Fitting a nanobody to a bacterial NifU family protein

An arginine stood out on one helix of the target, where the starting nanobody's third binding loop, CDR3, gathered around it. The target was the bacterial SUF system NifU family Fe-S cluster assembly protein. All structures and binding effects here were computed, not measured.

Target sequence: MTEEWKALILDHYKNPRAYGELEDFTTTSEQHNRTCGDHVKVYAQQGVLGRFGFIGAGCSLCLASASLMMELVQDKTKAEVSVIAEEFRQMWEGGLAEGETRDAWKALAGLRAYPVRSRCVKLAWQALDEILLSWV

Starting nanobody: QVKLQQSGGGLVQPGGSLRLSCAASESISRLSSMGWYRQAPGNQRELVATINSFGNKYYADSVKGRFTISRDNAKNTVYLQMNNLEPGDTAVYYCNLRIHKRFDGDEHYWGQGTQVTVSS

The predicted pose of the binder on its target:
């Protein structure tokens, strides 16, 4: 069971989805965890459907979390992205129970037990929250 | 004990170029990244560029388009090509090796520092 989710995380670290700056972005958000030195910069084109990209310098969990986020939010409306961001928050706070529906939540939920890694996992999602605030 | 040996640097006029090198003393684990930080007098050390073991790169906005990071895995060496240098690039440049740990915080190793001075 846990080996399957470890493999998913490793795949997203090795092959990050939508890695790179978007040329036609409308906004960007950069988040920095000074404690561990992680950096994530998310680029968004905020149209009817959102387009996203990211670059980062951080631990494997930081980059994998960002990559999983990219996979979930790509080509979604603002409303859909807002729902996904709320699902992440609920998963992280323990609000999603046994039988979580997304593979991403199943992969990330186990990391809640490791406080050192909590900031790494959340960094990209903090950038997404900032982008949502500016998305009209 | 991993040691990082830096070379390159020096004095250059605005618009000039320099290449920095950083060699690790032994083979580096697969889950790692190498890169460069810099520190000007009176400032905190800031991230410049990194490249991880899978080739994913990061550049700070202040150097994007002017600096290029690359690596030679056979030599355990990372390079920073710095073009179109500006006086604001003047700093001590530190090579960094970050070894990723599963549950604990990552380990960081640092080079000795190399002065880069951009002055007319």
């Amino acid at each position: 069971m846990t080996e399957e989710w470890k493999a998913l995380i490793l795949d997203h670290y090795k092959n990050p989805r939508a890695y790179g700056e978007l040329e036609d972005f409308t906004t960007t958000s950069e988040q920095h965890n000074r404690t561990c030195g992680d950096h994530v910069k998310v680029y968004a084109q905020q149209g009817v459907l959102g387009r996203f990209g990211f670059i980062g310098a951080g631990c494997s969990l930081c980059l994998a979390s960002a990559s999983l986020m990219m996979e979930l939010v790509q080509d979604k409306t603002k409303a859909e992205v807002s729902v996904i961001a709320e699902e992440f928050r609920q998963m992280w706070e323990g609000g999603l129970a046994e039988g979580e529906t997304r593979d991403a939540w199943k992969a990330l939920a186990g990391l809640r037990a490791y406080p050192v890694r909590s900031r790494c996992v959340k960094l990209a999602w903090q950038a997404l929250d900032e982008i949502l605030l500016s998305w009209v | 004990q991993v040691k990082l040996q830096q070379s390159g640097g020096g004095l250059v006029q605005p618009g000039g170029s320099l290449r920095l090198s950083c060699a690790a003393s032994e083979s580096i684990s697969r889950l790692s990244s190498m890169g460069w930080y810099r520190q000007a007098p009176g400032n905190q050390r800031e991230l410049v560029a990194t490249i991880n073991s899978f080739g994913n790169k990061y550049y700070a906005d202040s150097v994007k388009g002017r600096f290029t990071i690359s690596r030679d895995n056979a030599k355990n060496t990372v390079y920073l090509q710095m073009n179109n240098l500006e006086p604001g690039d003047t700093a001590v440049y530190y090579c960094n090796l970050r070894i990723h740990k599963r549950f604990d915080g990552d380990e960081h190793y640092w080079g000795q520092g190399t002065q880069v001075t951009v002055s007319s």

Numbering runs sequentially along each chain, without an antibody scheme. Each candidate replaced nanobody residues in the parent sequence, the best design up to that point.

Candidate 1 put glutamine in place of Asp106, which formed a salt bridge with that target arginine, Arg117. It was a much poorer predicted binder. Glutamine rested against target Cys59 instead, and a neutral amide probably could not make up for the lost charge pair.

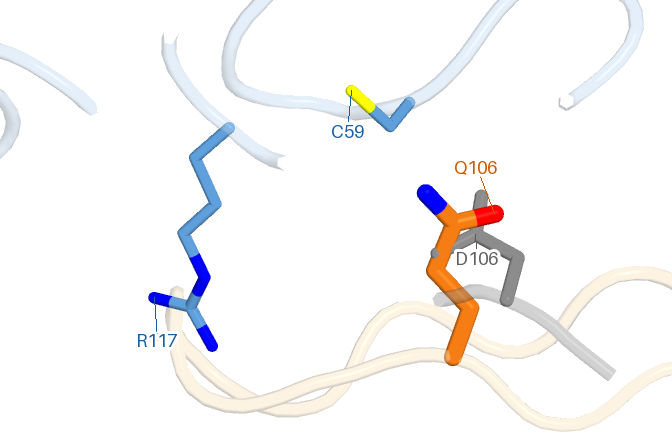
Glutamine (orange) in place of Asp106 (gray), with target Cys59 and Arg117 in blue. In every panel, a dashed line is a polar contact in that particular model; only those that persist from model to model count as bonds in the text.

Candidate 2 had serine in place of Phe54, which lay against target Tyr13 and Lys14, and glutamate in place of Asp104, whose backbone hydrogen-bonded to target Arg117. The pair was predicted to be harmful. Glutamate kept the backbone bond, while the small serine only grazed its neighbors, making lost packing the likelier cause.

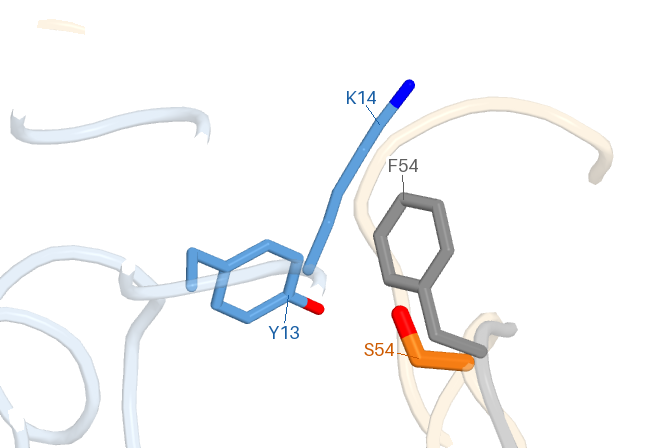
Serine in place of Phe54, beside target Tyr13 and Lys14.

Candidate 3 carried isoleucine in place of Thr50, which touched target Ala57, and glutamate in place of Arg102, which sat against the like-charged target Lys6. By the model, it was less likely to bind. Isoleucine still touched Ala57. Glutamate gained a salt bridge to Lys6 but lost a backbone bond to target Arg117, possibly a poor trade.

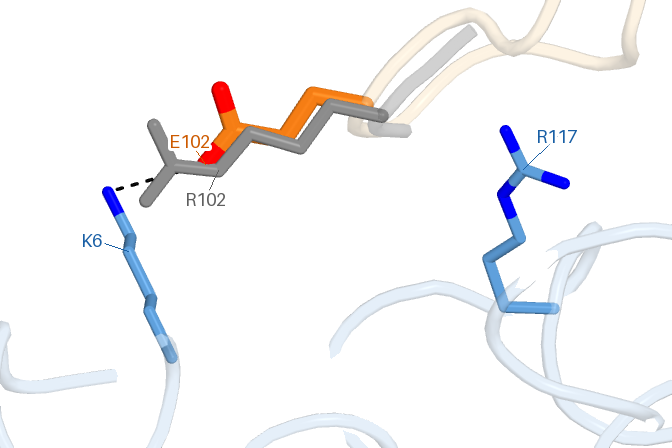
Glutamate in place of Arg102, with target Lys6 and Arg117.

Candidate 4 put arginine in place of Lys101, whose backbone bonded to target Arg117. The replacement was predicted to be harmless but no improvement, and was not kept. The bond persisted, presumably because either side chain left the main chain in position.

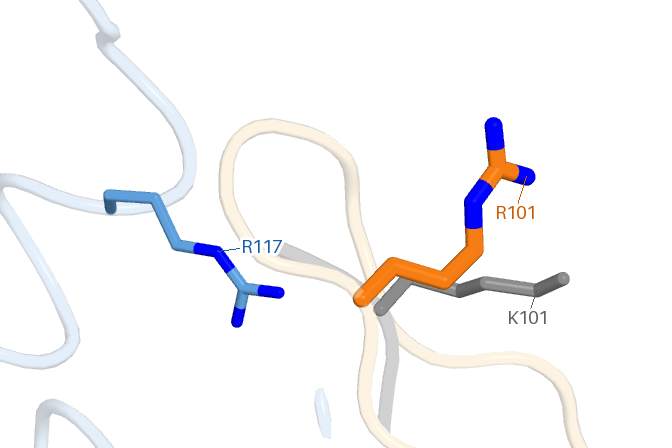
Arginine in place of Lys101, near target Arg117.

Candidate 5 had glutamate in place of His108, which only brushed target Cys36. This was expected to hurt badly, and the nanobody could no longer be placed reliably on the target. So faint an original contact did not explain the loss.

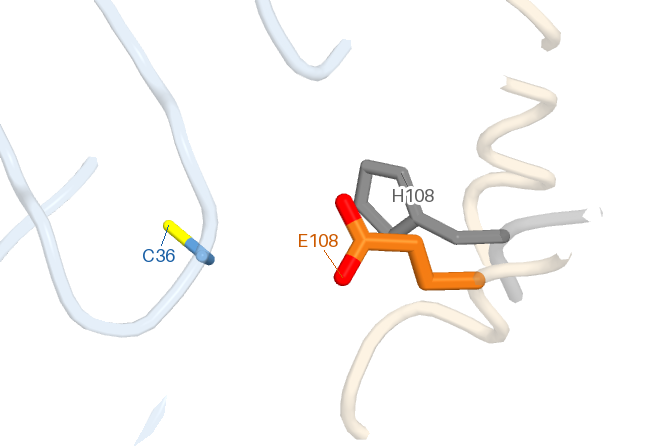
Glutamate in place of His108, near target Cys36.

Candidate 6 combined serine in place of Phe54, arginine in place of Tyr58 and serine in place of Phe103. Tyr58 hydrogen-bonded to target Glu30 and covered the strand residues His39, Ile55, Gly56 and Ala57, while the phenylalanines met target Tyr13, Lys14 and Tyr114. The result was a far poorer predicted binder, with no dependable binding geometry. Removing three aromatic rings probably stripped away too much packing.

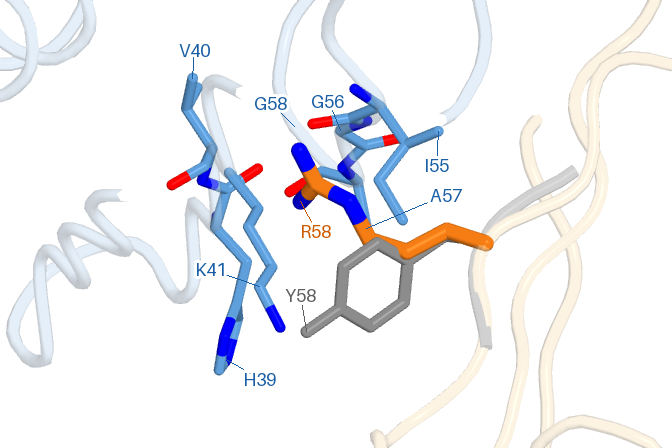
Arginine in place of Tyr58, laid onto the parent's pose near target His39, Lys41, Ile55 and Ala57.

Candidate 7 put proline in place of Phe54, beside target Tyr13 and Lys14, and tryptophan in place of Arg102, beside target Lys6. A better predicted binder, it became the parent sequence. Proline preserved both contacts, and tryptophan spread across target Trp5, Lys6, Ile9, Leu10 and Leu61. Covering this largely nonpolar patch may have helped, as may proline's stiffening of CDR2.

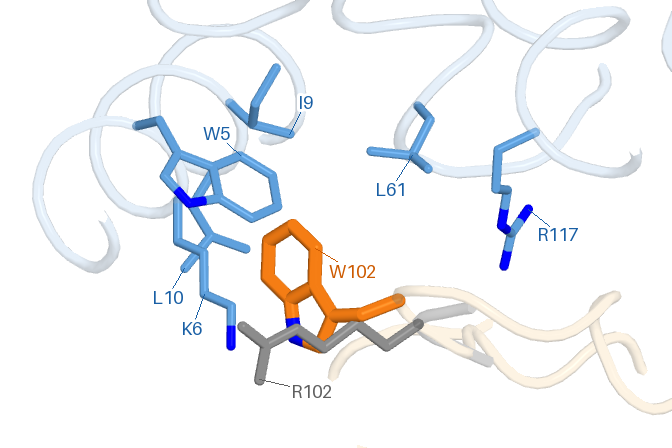
Tryptophan in place of Arg102, among target Trp5, Lys6, Ile9, Leu10 and Leu61.

Candidate 8 had tryptophan in place of Thr50, next to target Ala57, plus glutamine in place of Asp104 and glutamate in place of Asp106, both partners of target Arg117. Together they were expected to hurt. Tryptophan additionally reached target Gly56 and Leu63, but nanobody positions 101, 104 and 106 all let go of Arg117, which plausibly outweighed that gain.

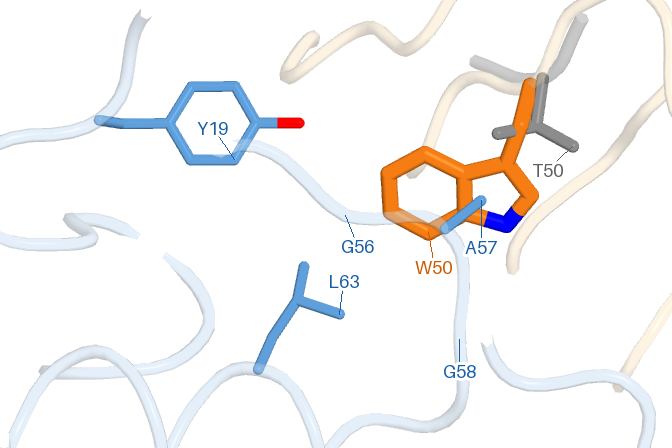
Tryptophan in place of Thr50, with target Gly56, Ala57 and Leu63.

Candidate 9 carried threonine in place of Ser32, arginine in place of Tyr58 and histidine in place of Asp104. On the target, the originals respectively grazed Tyr13, covered the strands and bonded to Arg117. The model made this candidate far less likely to bind and gave it no trustworthy placement. Losing Tyr58 was again a suspect, though not in isolation.

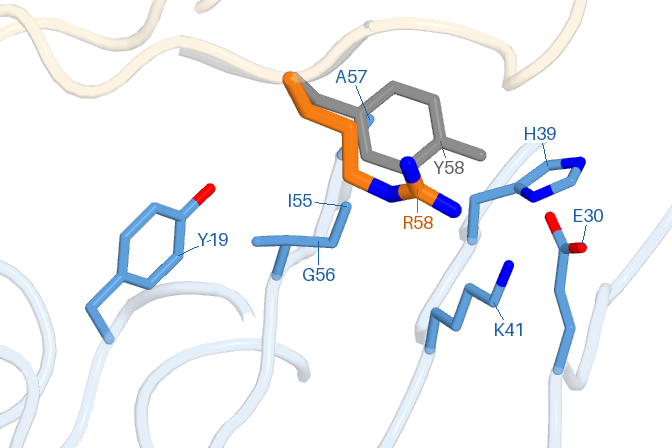
Arginine in place of Tyr58, laid onto the parent's pose near target Glu30, His39 and Ile55.

Candidate 10 put leucine in place of Tyr58, lysine in place of Arg98 and proline in place of Lys101. Tyr58 covered the target's strands, Arg98 paired with its Asp38 and bonded to its Cys36 backbone, and Lys101 held its Arg117. The set was predicted to be very harmful. No convincing complex emerged, perhaps because several anchors changed at once.

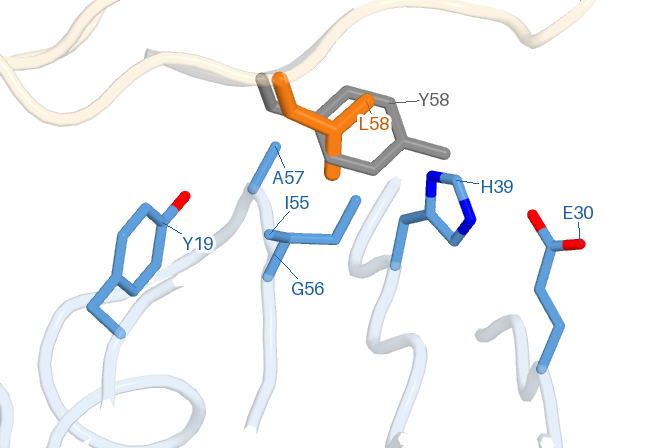
Leucine in place of Tyr58, with target Glu30, His39 and Ile55.

Candidate 11 had aspartate in place of His100, which in this parent hydrogen-bonded to target Ser60. The replacement was predicted to be helpful and was carried forward. Aspartate bonded to both the backbone and side chain of Ser60, touched target Cys59 and formed a salt bridge with target Arg117. A compact carboxylate seemed well suited to this cluster of hydrogen-bond donors.

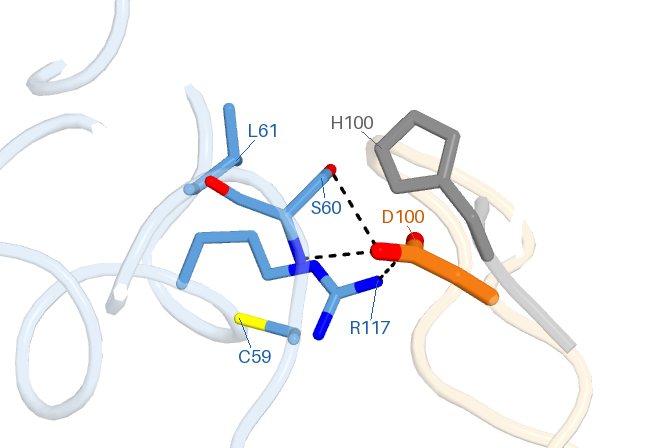
Aspartate in place of His100, with target Cys59, Ser60, Leu61 and Arg117.

Candidate 12 paired aspartate in place of Tyr58, on the target's strands, with arginine in place of Lys101, now only skimming target Arg117. It was a much poorer predicted binder, and its position was uncertain. Since the same replacement at 101 had been neutral earlier, aspartate was the likely cause: it removed the ring and would put negative charge near target Glu30.

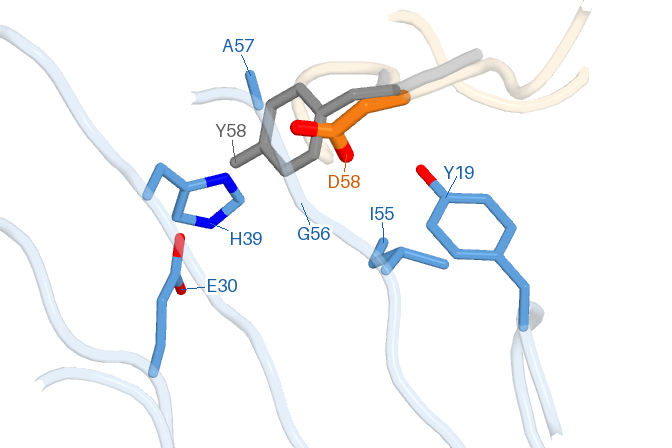
Aspartate in place of Tyr58, with target Glu30, His39 and Ile55.

Candidate 13 had valine in place of Asn52, alanine in place of Phe103 and tyrosine in place of His108. On the target, Asn52 touched Tyr13, His108 brushed Cys36, and Phe103 nestled among Trp5, Leu61, Leu111 and Tyr114. By the model, binding became less likely. Valine still met Tyr13 and tyrosine stayed peripheral, but alanine retained only Tyr114, suggesting an underfilled hydrophobic pocket.

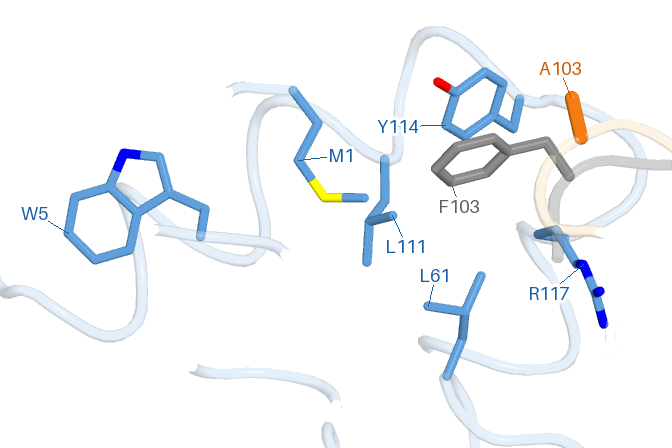
Alanine in place of Phe103, among target Trp5, Leu61, Leu111 and Tyr114.

Candidate 14 put threonine in place of Pro54, which leaned on target Tyr13 and Lys14. This was expected to hurt. Threonine kept only Lys14, and the nanobody's Trp102 lost touch with target Trp5. As with serine earlier, a small polar side chain seemed to cover Tyr13 less well than a ring.

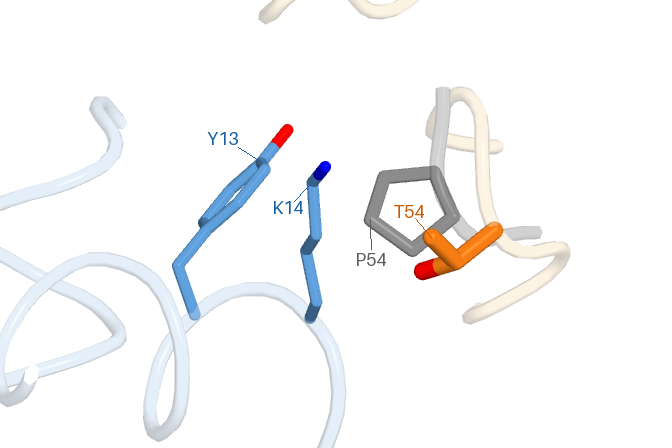
Threonine in place of Pro54, beside target Tyr13 and Lys14.

Candidate 15 combined tyrosine in place of Thr50, tyrosine in place of Lys101 and arginine in place of Trp102. The originals respectively touched target Ala57, skimmed Arg117 and covered the patch around Ile9. More likely to bind by the model, it became the parent sequence. Tyr50 stayed on Ala57, Tyr101 found no lasting partner, and Arg102 bonded to the backbone of target Lys6 and lay against Leu10. With Asp100 also losing its salt bridge, the contacts did not readily explain the gain.

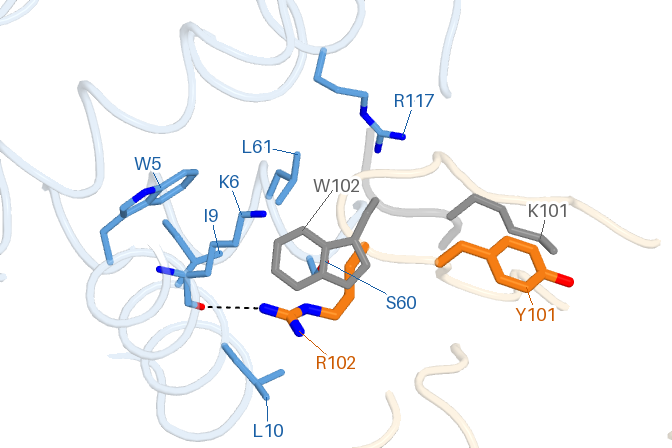
Arginine in place of Trp102 and tyrosine in place of Lys101, with target Lys6, Leu10 and Arg117.

Candidate 16 had phenylalanine in place of Asn56, which touched target Pro16 and Tyr19, and asparagine in place of Asp100, which bonded to target Ser60. The pair was predicted to be harmful. Phenylalanine kept the same neighbors, whereas asparagine lost the Ser60 bonds, suggesting that the carboxylate mattered even without a salt bridge.

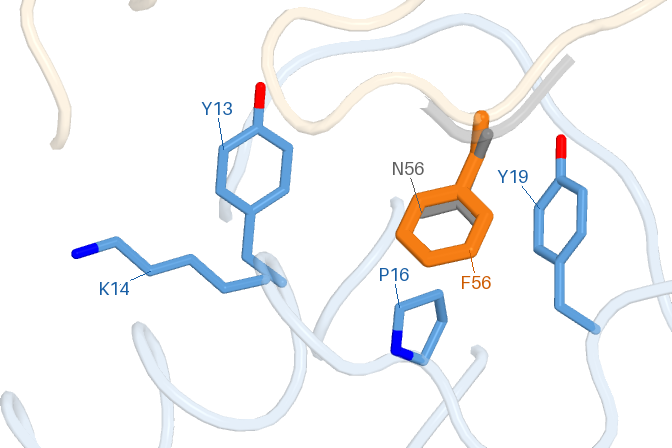
Phenylalanine in place of Asn56, with target Pro16 and Tyr19.

Candidate 15 was the best overall and a far better predicted binder than the start, with a confidently modelled interface. It carried Tyr50, Pro54, Asp100 and Tyr101, while position 102 had returned to arginine.

Final nanobody: QVKLQQSGGGLVQPGGSLRLSCAASESISRLSSMGWYRQAPGNQRELVAYINSPGNKYYADSVKGRFTISRDNAKNTVYLQMNNLEPGDTAVYYCNLRIDYRFDGDEHYWGQGTQVTVSS

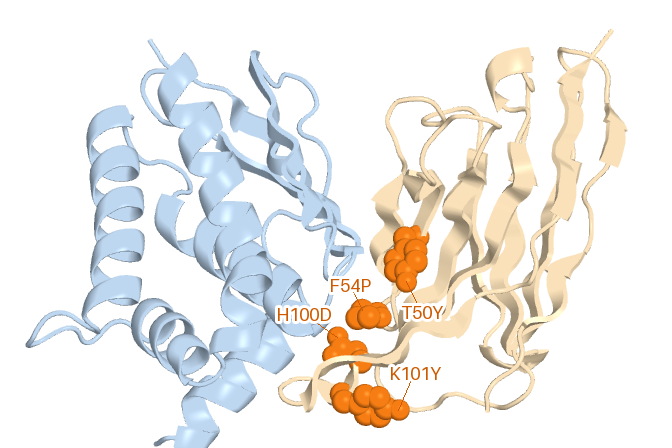
The final complex, with the target pale blue, the nanobody pale orange and side chains that differ from the start as orange spheres.

In CDR2, the predictions favored Tyr58 lying across the target's strands and bonding to Glu30. Every candidate lacking it fared far worse, although each had other replacements too. They also favored a ring at position 54 against target Tyr13 and Lys14. In CDR3, the preferred design had aspartate at 100 for target Ser60, arginine at 98 for target Asp38 and a large nonpolar side chain at 103 near target Trp5 and Tyr114, with only the aspartate tested alone. Positions 50, 101 and 102 allowed more variety.

The predictions argued against shrinking the aromatic residues at 58 and 103, putting small polar residues at 54 or placing glutamate at 108. They also discouraged replacing Asp106, even though its early salt bridge with target Arg117 was absent from the final interface.